A nanobody against a Gimesia Nif11 domain-containing protein

The nanobody covers a two-part surface on its target, a Nif11 domain-containing protein from Gimesia. One part is helical and displays aromatic side chains among polar ones. The other is built from strands and mixes hydrophobic side chains with positive charges.

Target sequence: MNAPDTVRVLALLLHNQSLRDQLRTNPAAFIAAQELSDEAAQVIASLDCDQLDRQAEALLSKRRFQVAQIIPQTWHSLGPAASQQFQNYVEQTTWPESHQKHERDALRFCDYLQRQHIPGYRKSEHNWLKFRLRKCWFRIHWVTDLVIDQRRFCGIQVFGRNPSGAPVKRAFCLRRAPETE

Starting binder: EVQLVESGGGLVQPGGSLTLSCAASGFTLSGKIVAWYRQAPGKKRELVAGIETSDGTDYMDSVKGRFTISRDNAKNSVYLQMNSLRAEDTAVYYCATKIYIYTGGGSYDDYTDLWGQGTLVTVSS

Modelled complex:
């Protein structure tokens, strides 16, 4: 009842800067829109918006850094836009709650970048995430976005599993890719 | 040969400051994700601070407000400014980044972690 309402609204606020801005600017209007019990409304009304912003940024920062480490070529290719694109993605999706949540977060971010046609999306990293998170034995992909020493190559990715079941990958650069975006 | 070299560690009293540096040779740090880790005796190595390609930063909770990570591309280096040092900050500090291994002959392997040799920070009165 009031605890689920409070938790629901806190989760929305922590993931959405626009909603935090609304709470800061006009708290009464924000609270009225959330259909809260009187007890939950009082809890939300008592929030320190500066502290809430700090908590939200800390969560976003940790989440962002974890994803960057999982898809470093995509992150590099996005360049200065990476943090803003990730924040846009976060505001449109819910936090993954299951096993391998950072890998799933990275996969969902790649799905977002693909859907939005954002320049810098790296299919080769997206393919690897899909393989790691699925129960597949073997995959081969043709790709045009393999990067070695700042040059792009066309080649194949080969994914498999070692005897322990852990996923492994190799890539073979077969020829230079045309200069494209 | 590619390497990372940490420097700037030493003995300091509680409340003091140190600046650690991590210099890359054989490759550029520009556009790379770089992190500082630390390992105290008998403990697991833990992430202290990280800087990603757009200079966004992340810090472990116990060092926020005291430590600052920064990048200087002209010097091919990353720095960790440590202020208000405490005894619990005593550890060997490492910088790390990811690099590709290229095996030649039209094939390559995965990213690998590249680590420095470490620099000791001791906070003691």
């Amino acid at each position: 009842m009031n605890a689920p309402d409070t938790v629901r609204v806190l989760a929305l606020l922590l993931h959405n800067q626009s909603l935090r801005d609304q709470l800061r600017t006009n708290p009464a209007a924000f609270i009225a829109a959330q259909e809260l019990s009187d007890e939950a409304a009082q809890v939300i009304a008592s929030l320190d918006c500066d502290q809430l912003d700090r908590q939200a940024e800390a969560l976003l920062s940790k989440r962002r850094f974890q994803v960057a480490q999982i898809i470093p070529q995509t992150w590099h290719s996005l360049g200065p836009a990476a943090s803003q694109q990730f924040q846009n993605y976060v505001e449109q999706t819910t936090w993954p709650e299951s096993h391998q949540k950072h890998e799933r977060d990275a996969l969902r971010f790649c799905d977002y970048l693909q859907r939005q046609h954002i320049p810098g999306y790296r299919k080769s990293e997206h393919n690897w995430l899909k393989f790691r998170l699925r129960k597949c034995w073997f995959r081969i992909h043709w790709v045009t976005d393999l990067v070695i020493d700042q040059r792009r190559f066309c080649g194949i990715q080969v994914f498999g599993r070692n005897p322990s079941g852990a996923p492994v990958k190799r890539a073979f650069c077969l020829r230079r890719a045309p200069e494209t975006e | 040969e590619v390497q990372l070299v940490e420097s700037g560690g030493g003995l300091v009293q509680p409340g003091g400051s140190l600046t650690l540096s991590c210099a890359a040779s054989g490759f550029t740090l520009s556009g790379k994700i770089v992190a500082w880790y630390r390992q105290a005796p008998g403990k697991k190595r833990e992430l202290v601070a990280g800087i990603e390609t757009s200079d966004g930063t992340d810090y472990m909770d116990s060092v926020k407000g005291r430590f600052t990570i920064s990048r200087d591309n002209a010097k091919n280096s990353v720095y960790l400014q440590m202020n208000s040092l405490r005894a619990e900050d005593t550890a060997v500090y490492y910088c790390a980044t990811k690099i590709y291994i290229y095996t030649g002959g039209g094939s390559y392997d995965d990213y690998t972690d590249l680590w420095g040799q470490g620099t000791l920070v001791t906070v003691s009165s």

Numbering runs sequentially along each chain and follows no antibody scheme. All complexes here are computed models, so every binding outcome is a prediction rather than a measurement. Each trial alters the parent, meaning the best design so far.

Trial 1. Y100->T/Y108->E, both in CDR3, scores far below the parent and yields no reliable pose. Binder Y100 only grazes the target, but Y108 lies against target L146, I148, A171 and C173. Putting a charge on this hydrophobic patch is plausibly costly, though the two substitutions are not tested separately.

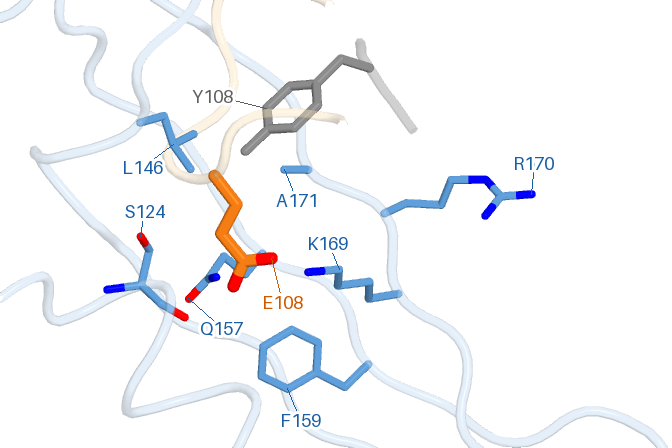
Y108->E laid onto the parent's pose near target L146, K169, R170 and A171, with the old side chain gray, the new one orange and target residues blue. Throughout, dashed lines are the polar contacts of just the one model drawn; only those that persist from model to model count as bonds in the text.

Trial 2. E52->Q/G106->Y scores far below the parent. Binder E52, in CDR2, rests on target F65 and W75 and hydrogen-bonds to W75 and S83, while G106, in CDR3, skims target A171 to C173. The variant cannot be placed with confidence, so either the lost charge or the added ring could be responsible.

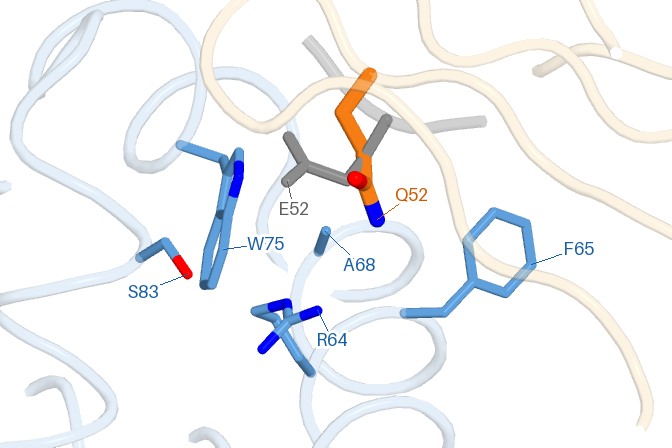
E52->Q with target F65, W75 and S83.

Trial 3. D58->E/Y111->D scores above the parent and replaces it. In CDR2, the longer E58 keeps the contacts with target S61, K62 and F65 and adds a hydrogen bond to the K62 backbone. In CDR3, residue 111 leaves target P72, Q73 and E125 for K169, whose positive charge should suit a carboxylate. Either change may outweigh the loss of backbone hydrogen bonds from binder T57 and Y59.

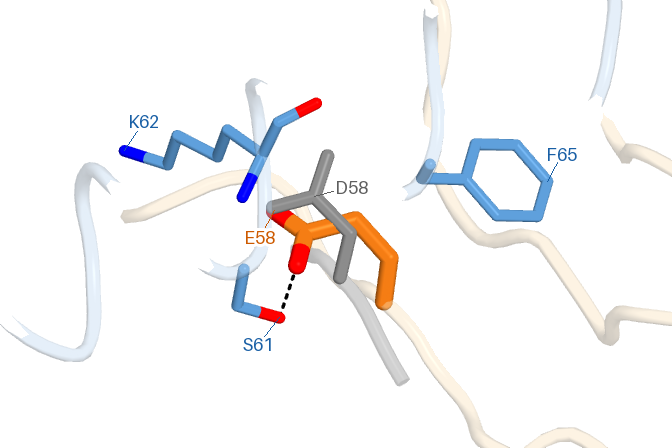
D58->E with target S61, K62 and F65.

Trial 4. With I33->W/G50->M, the design scores far below the parent and has no dependable pose. Binder I33, in CDR1, nestles among target F65, A68, Q69 and P72, and G50, in CDR2, lies at the edge of F65. Enlarging both probably crowds the target helix.

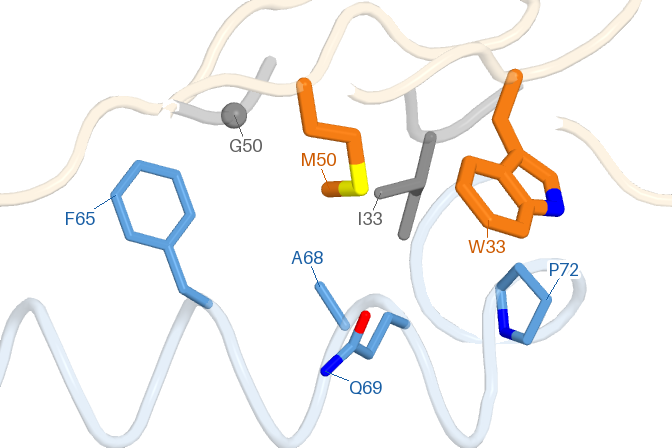
I33->W/G50->M with target F65, A68, Q69 and P72.

Trial 5. I51->F/G106->V, in CDR2 and CDR3, scores far below the parent. Binder I51 only brushes target F65, as G106 does target A171 and F172. These slight contacts do not explain the result, and the variant's placement is uncertain.

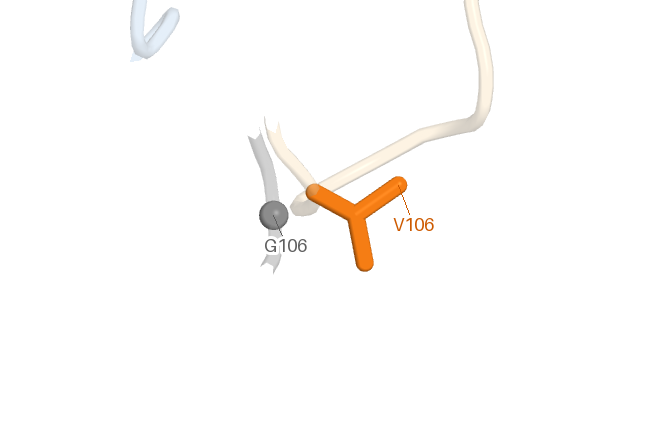
G106->V, with no target residue near enough to draw.

Trial 6. I33->F alone scores far below the parent. The ring still meets target F65 and Q69 but loses the isoleucine's contacts with A68 and P72. Both side chains are hydrophobic, which suggests that this site selects for shape.

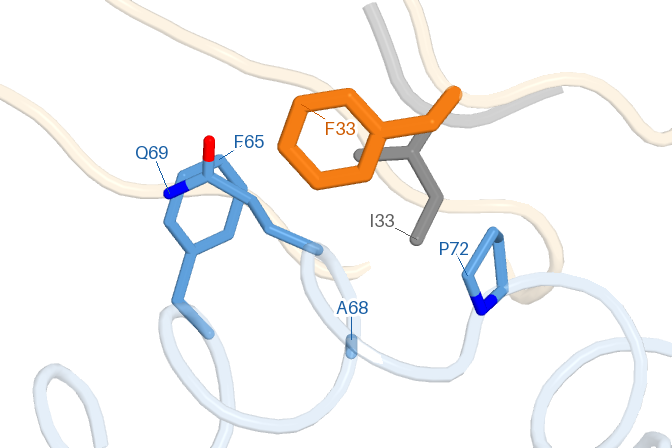
I33->F with target F65, A68, Q69 and P72.

Trial 7. The pair G50->L/Y102->W scores far below the parent, and no trustworthy complex emerges. Binder Y102, in CDR3, has no lasting target contact in the parent, whereas G50 borders target F65. Crowding at position 50 would fit both this trial and trial 4, but neither isolates it.

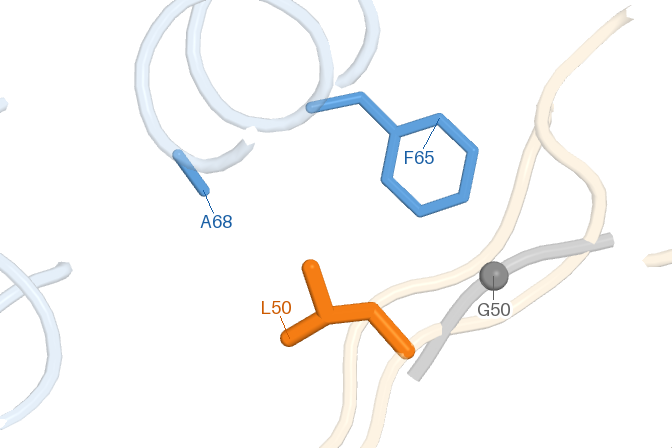
G50->L with target F65 and A68.

Trial 8. A35->H/E52->W, in CDR1 and CDR2, scores far below the parent. Both original side chains lean on target F65. There may be no room for larger rings around it, although the variant offers no reliable pose to confirm this.

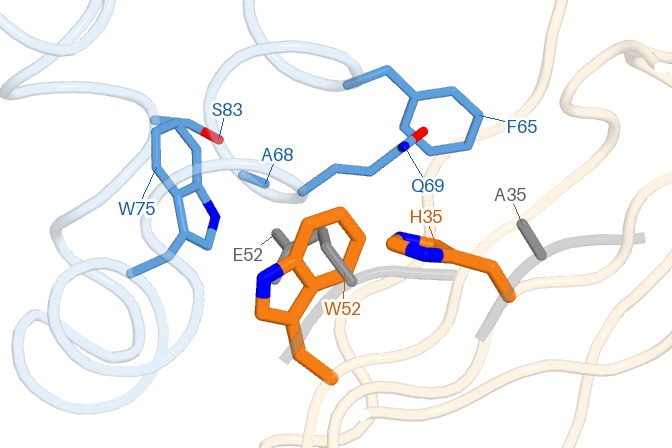
A35->H/E52->W with target F65, A68, Q69, W75 and S83.

Trial 9. Y100->W/S107->G, both in CDR3, scores above the parent and is carried forward. In the parent, binder Y100 lies on target I148 and D149 and hydrogen-bonds to D149; W100 retains only the I148 contact. Binder G107 gives up the serine's packing against target R170 and F172. The contacts do not account for the gain, though the indole may cover I148 better, or glycine may relax the loop.

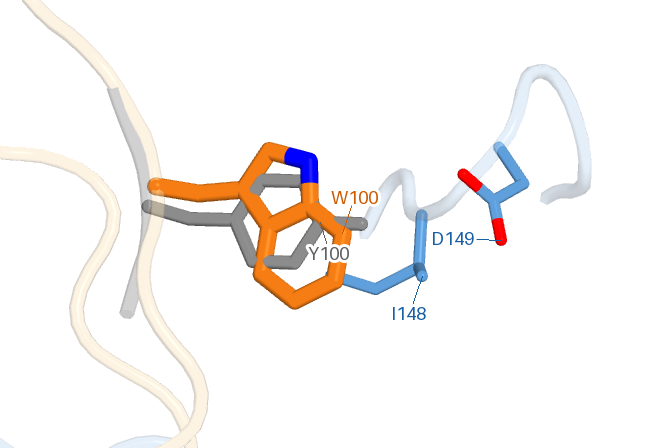
Y100->W with target I148 and D149.

Trial 10. The single substitution D111->F scores far below the parent. Binder D111 now hydrogen-bonds to target W128 as well as touching K169, and phenylalanine trades both for target P72. Hydrogen bonds from binder Y37 to target Q69 and from binder D110 to target Q73 also vanish, and new ones elsewhere apparently do not compensate.

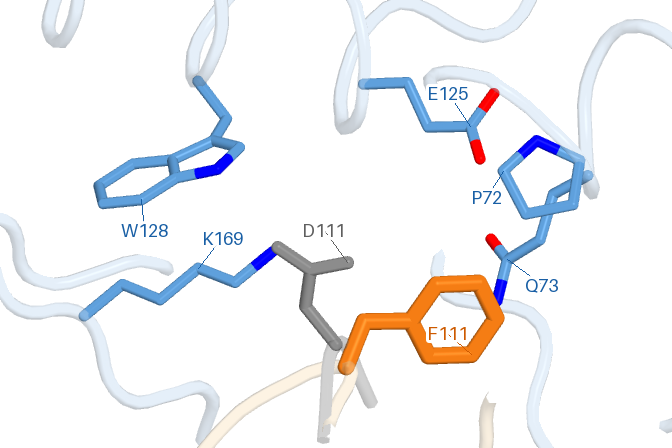
D111->F with target P72, W128 and K169.

Trial 11. A35->D/T57->N scores far below the parent, without a credible pose. Binder T57, in CDR2, hardly reaches target S61, while A35 sits against target F65. Burying a carboxylate beside that ring is the likelier penalty, though unproven.

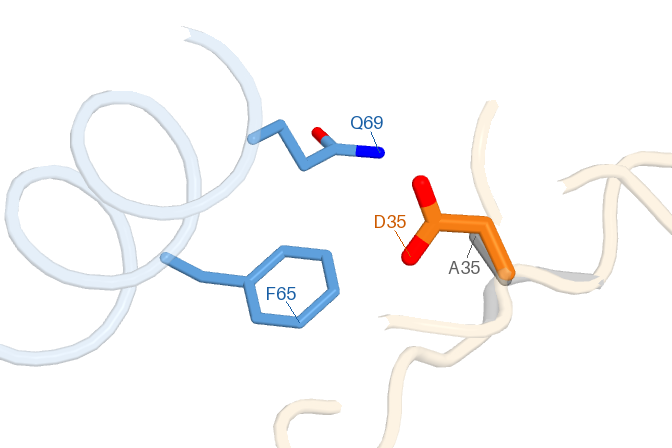
A35->D laid onto the parent's pose, with target F65 and Q69.

Trial 12. I33->V/E52->V scores below the parent. Binder V33 keeps target F65 and Q69 but loses A68 and P72, while V52 keeps F65 and adds W75. Binder S54, D109 and D110 also lose contacts. Valine may be too short at position 33, but the removal of the glutamate could matter too.

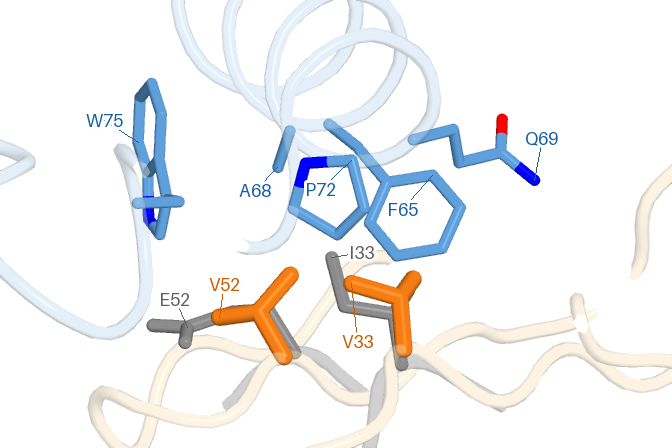
I33->V/E52->V with target F65, A68, Q69, P72 and W75.

Trial 13. With D111->A, the design scores far below the parent. Alanine cannot hydrogen-bond to target W128 and scarcely reaches K169, and binder D110 again loses its bond to target Q73. Since small and large nonpolar side chains both fare poorly, the carboxylate itself appears to matter.

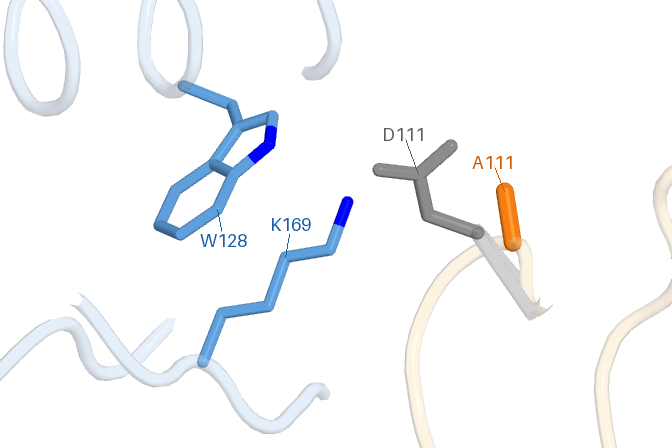
D111->A with target W128 and K169.

Trial 14. Y59->G/D111->P scores far below the parent. In CDR2, residue 59 exchanges a glancing contact with target K62 for a backbone hydrogen bond to target S61. Binder P111 holds neither target W128 nor K169, and the salt bridge from binder D61 to target K62 disappears, although others form. The result fits a need for aspartate at 111 without excluding a cost from the glycine.

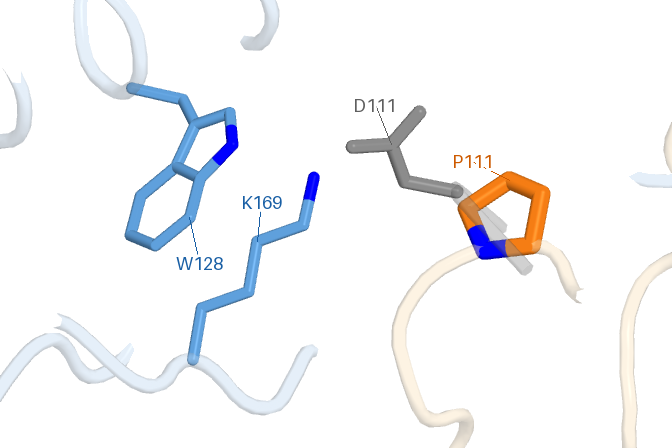
D111->P with target W128 and K169.

Trial 15. T53->S, in CDR2, scores above the parent and takes its place. Serine keeps the hydroxyl and drops a methyl group. Both residues rest against target H76, so the contacts leave the gain unexplained.

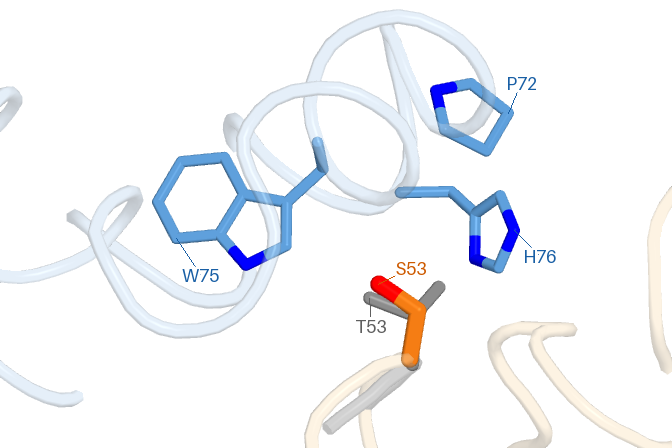
T53->S with target P72, W75 and H76.

Trial 16. T103->S, in CDR3, scores below the parent. Threonine both touches and hydrogen-bonds to target R170, whereas serine only touches it. The methyl group may help hold the hydroxyl in a bonding orientation.

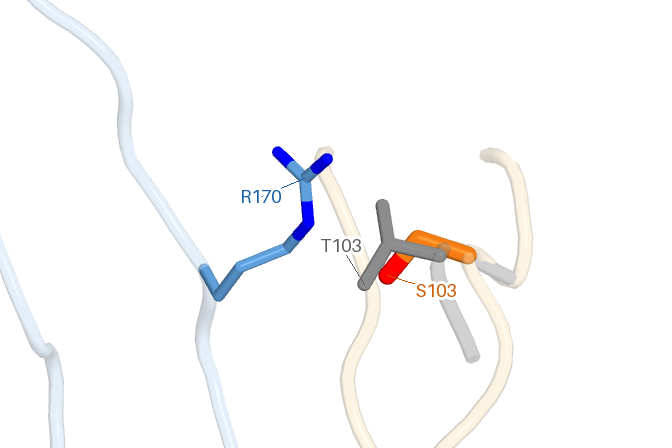
T103->S with target R170.

The best design comes from trial 15 and carries T53->S/D58->E/Y100->W/S107->G/Y111->D. It scores far above the start, and its interface is predicted with confidence.

Final binder: EVQLVESGGGLVQPGGSLTLSCAASGFTLSGKIVAWYRQAPGKKRELVAGIESSDGTEYMDSVKGRFTISRDNAKNSVYLQMNSLRAEDTAVYYCATKIWIYTGGGGYDDDTDLWGQGTLVTVSS

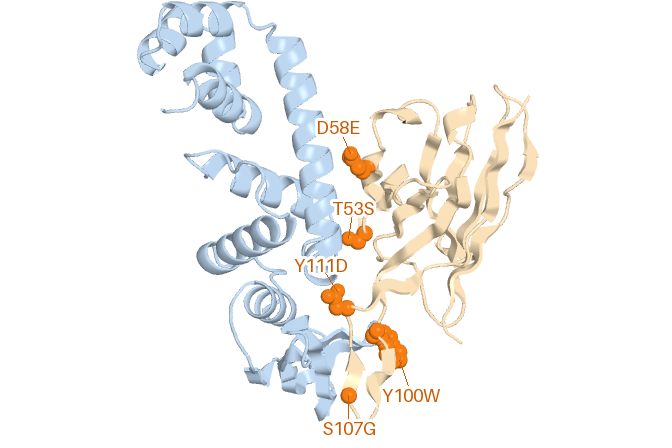
The whole final complex, with the target pale blue, the binder pale orange and side chains that differ from the start as orange spheres.

On the helical surface, the predictions favor a close fit around target F65, supplied by binder I33, A35, L47, E52 and E58. Isoleucine is preferred at 33, and positions 35 and 50 seem best left small. Polar residues border this core: binder S53 meets target H76, binder E58 hydrogen-bonds to target S61, and binder D61 pairs with target K62.

Around the strands, the predictions favor aromatic side chains at binder 100 and 108 against target I148, and threonine at 103 against target R170. They also favor the binder's acidic run from D109 to D111 near target K169, with D111 bonded to target W128. They disfavor nonpolar replacements at 111 and a ring at 33. On the weaker evidence of paired substitutions, they also disfavor replacing binder E52 or Y108, or enlarging A35, G50 or G106.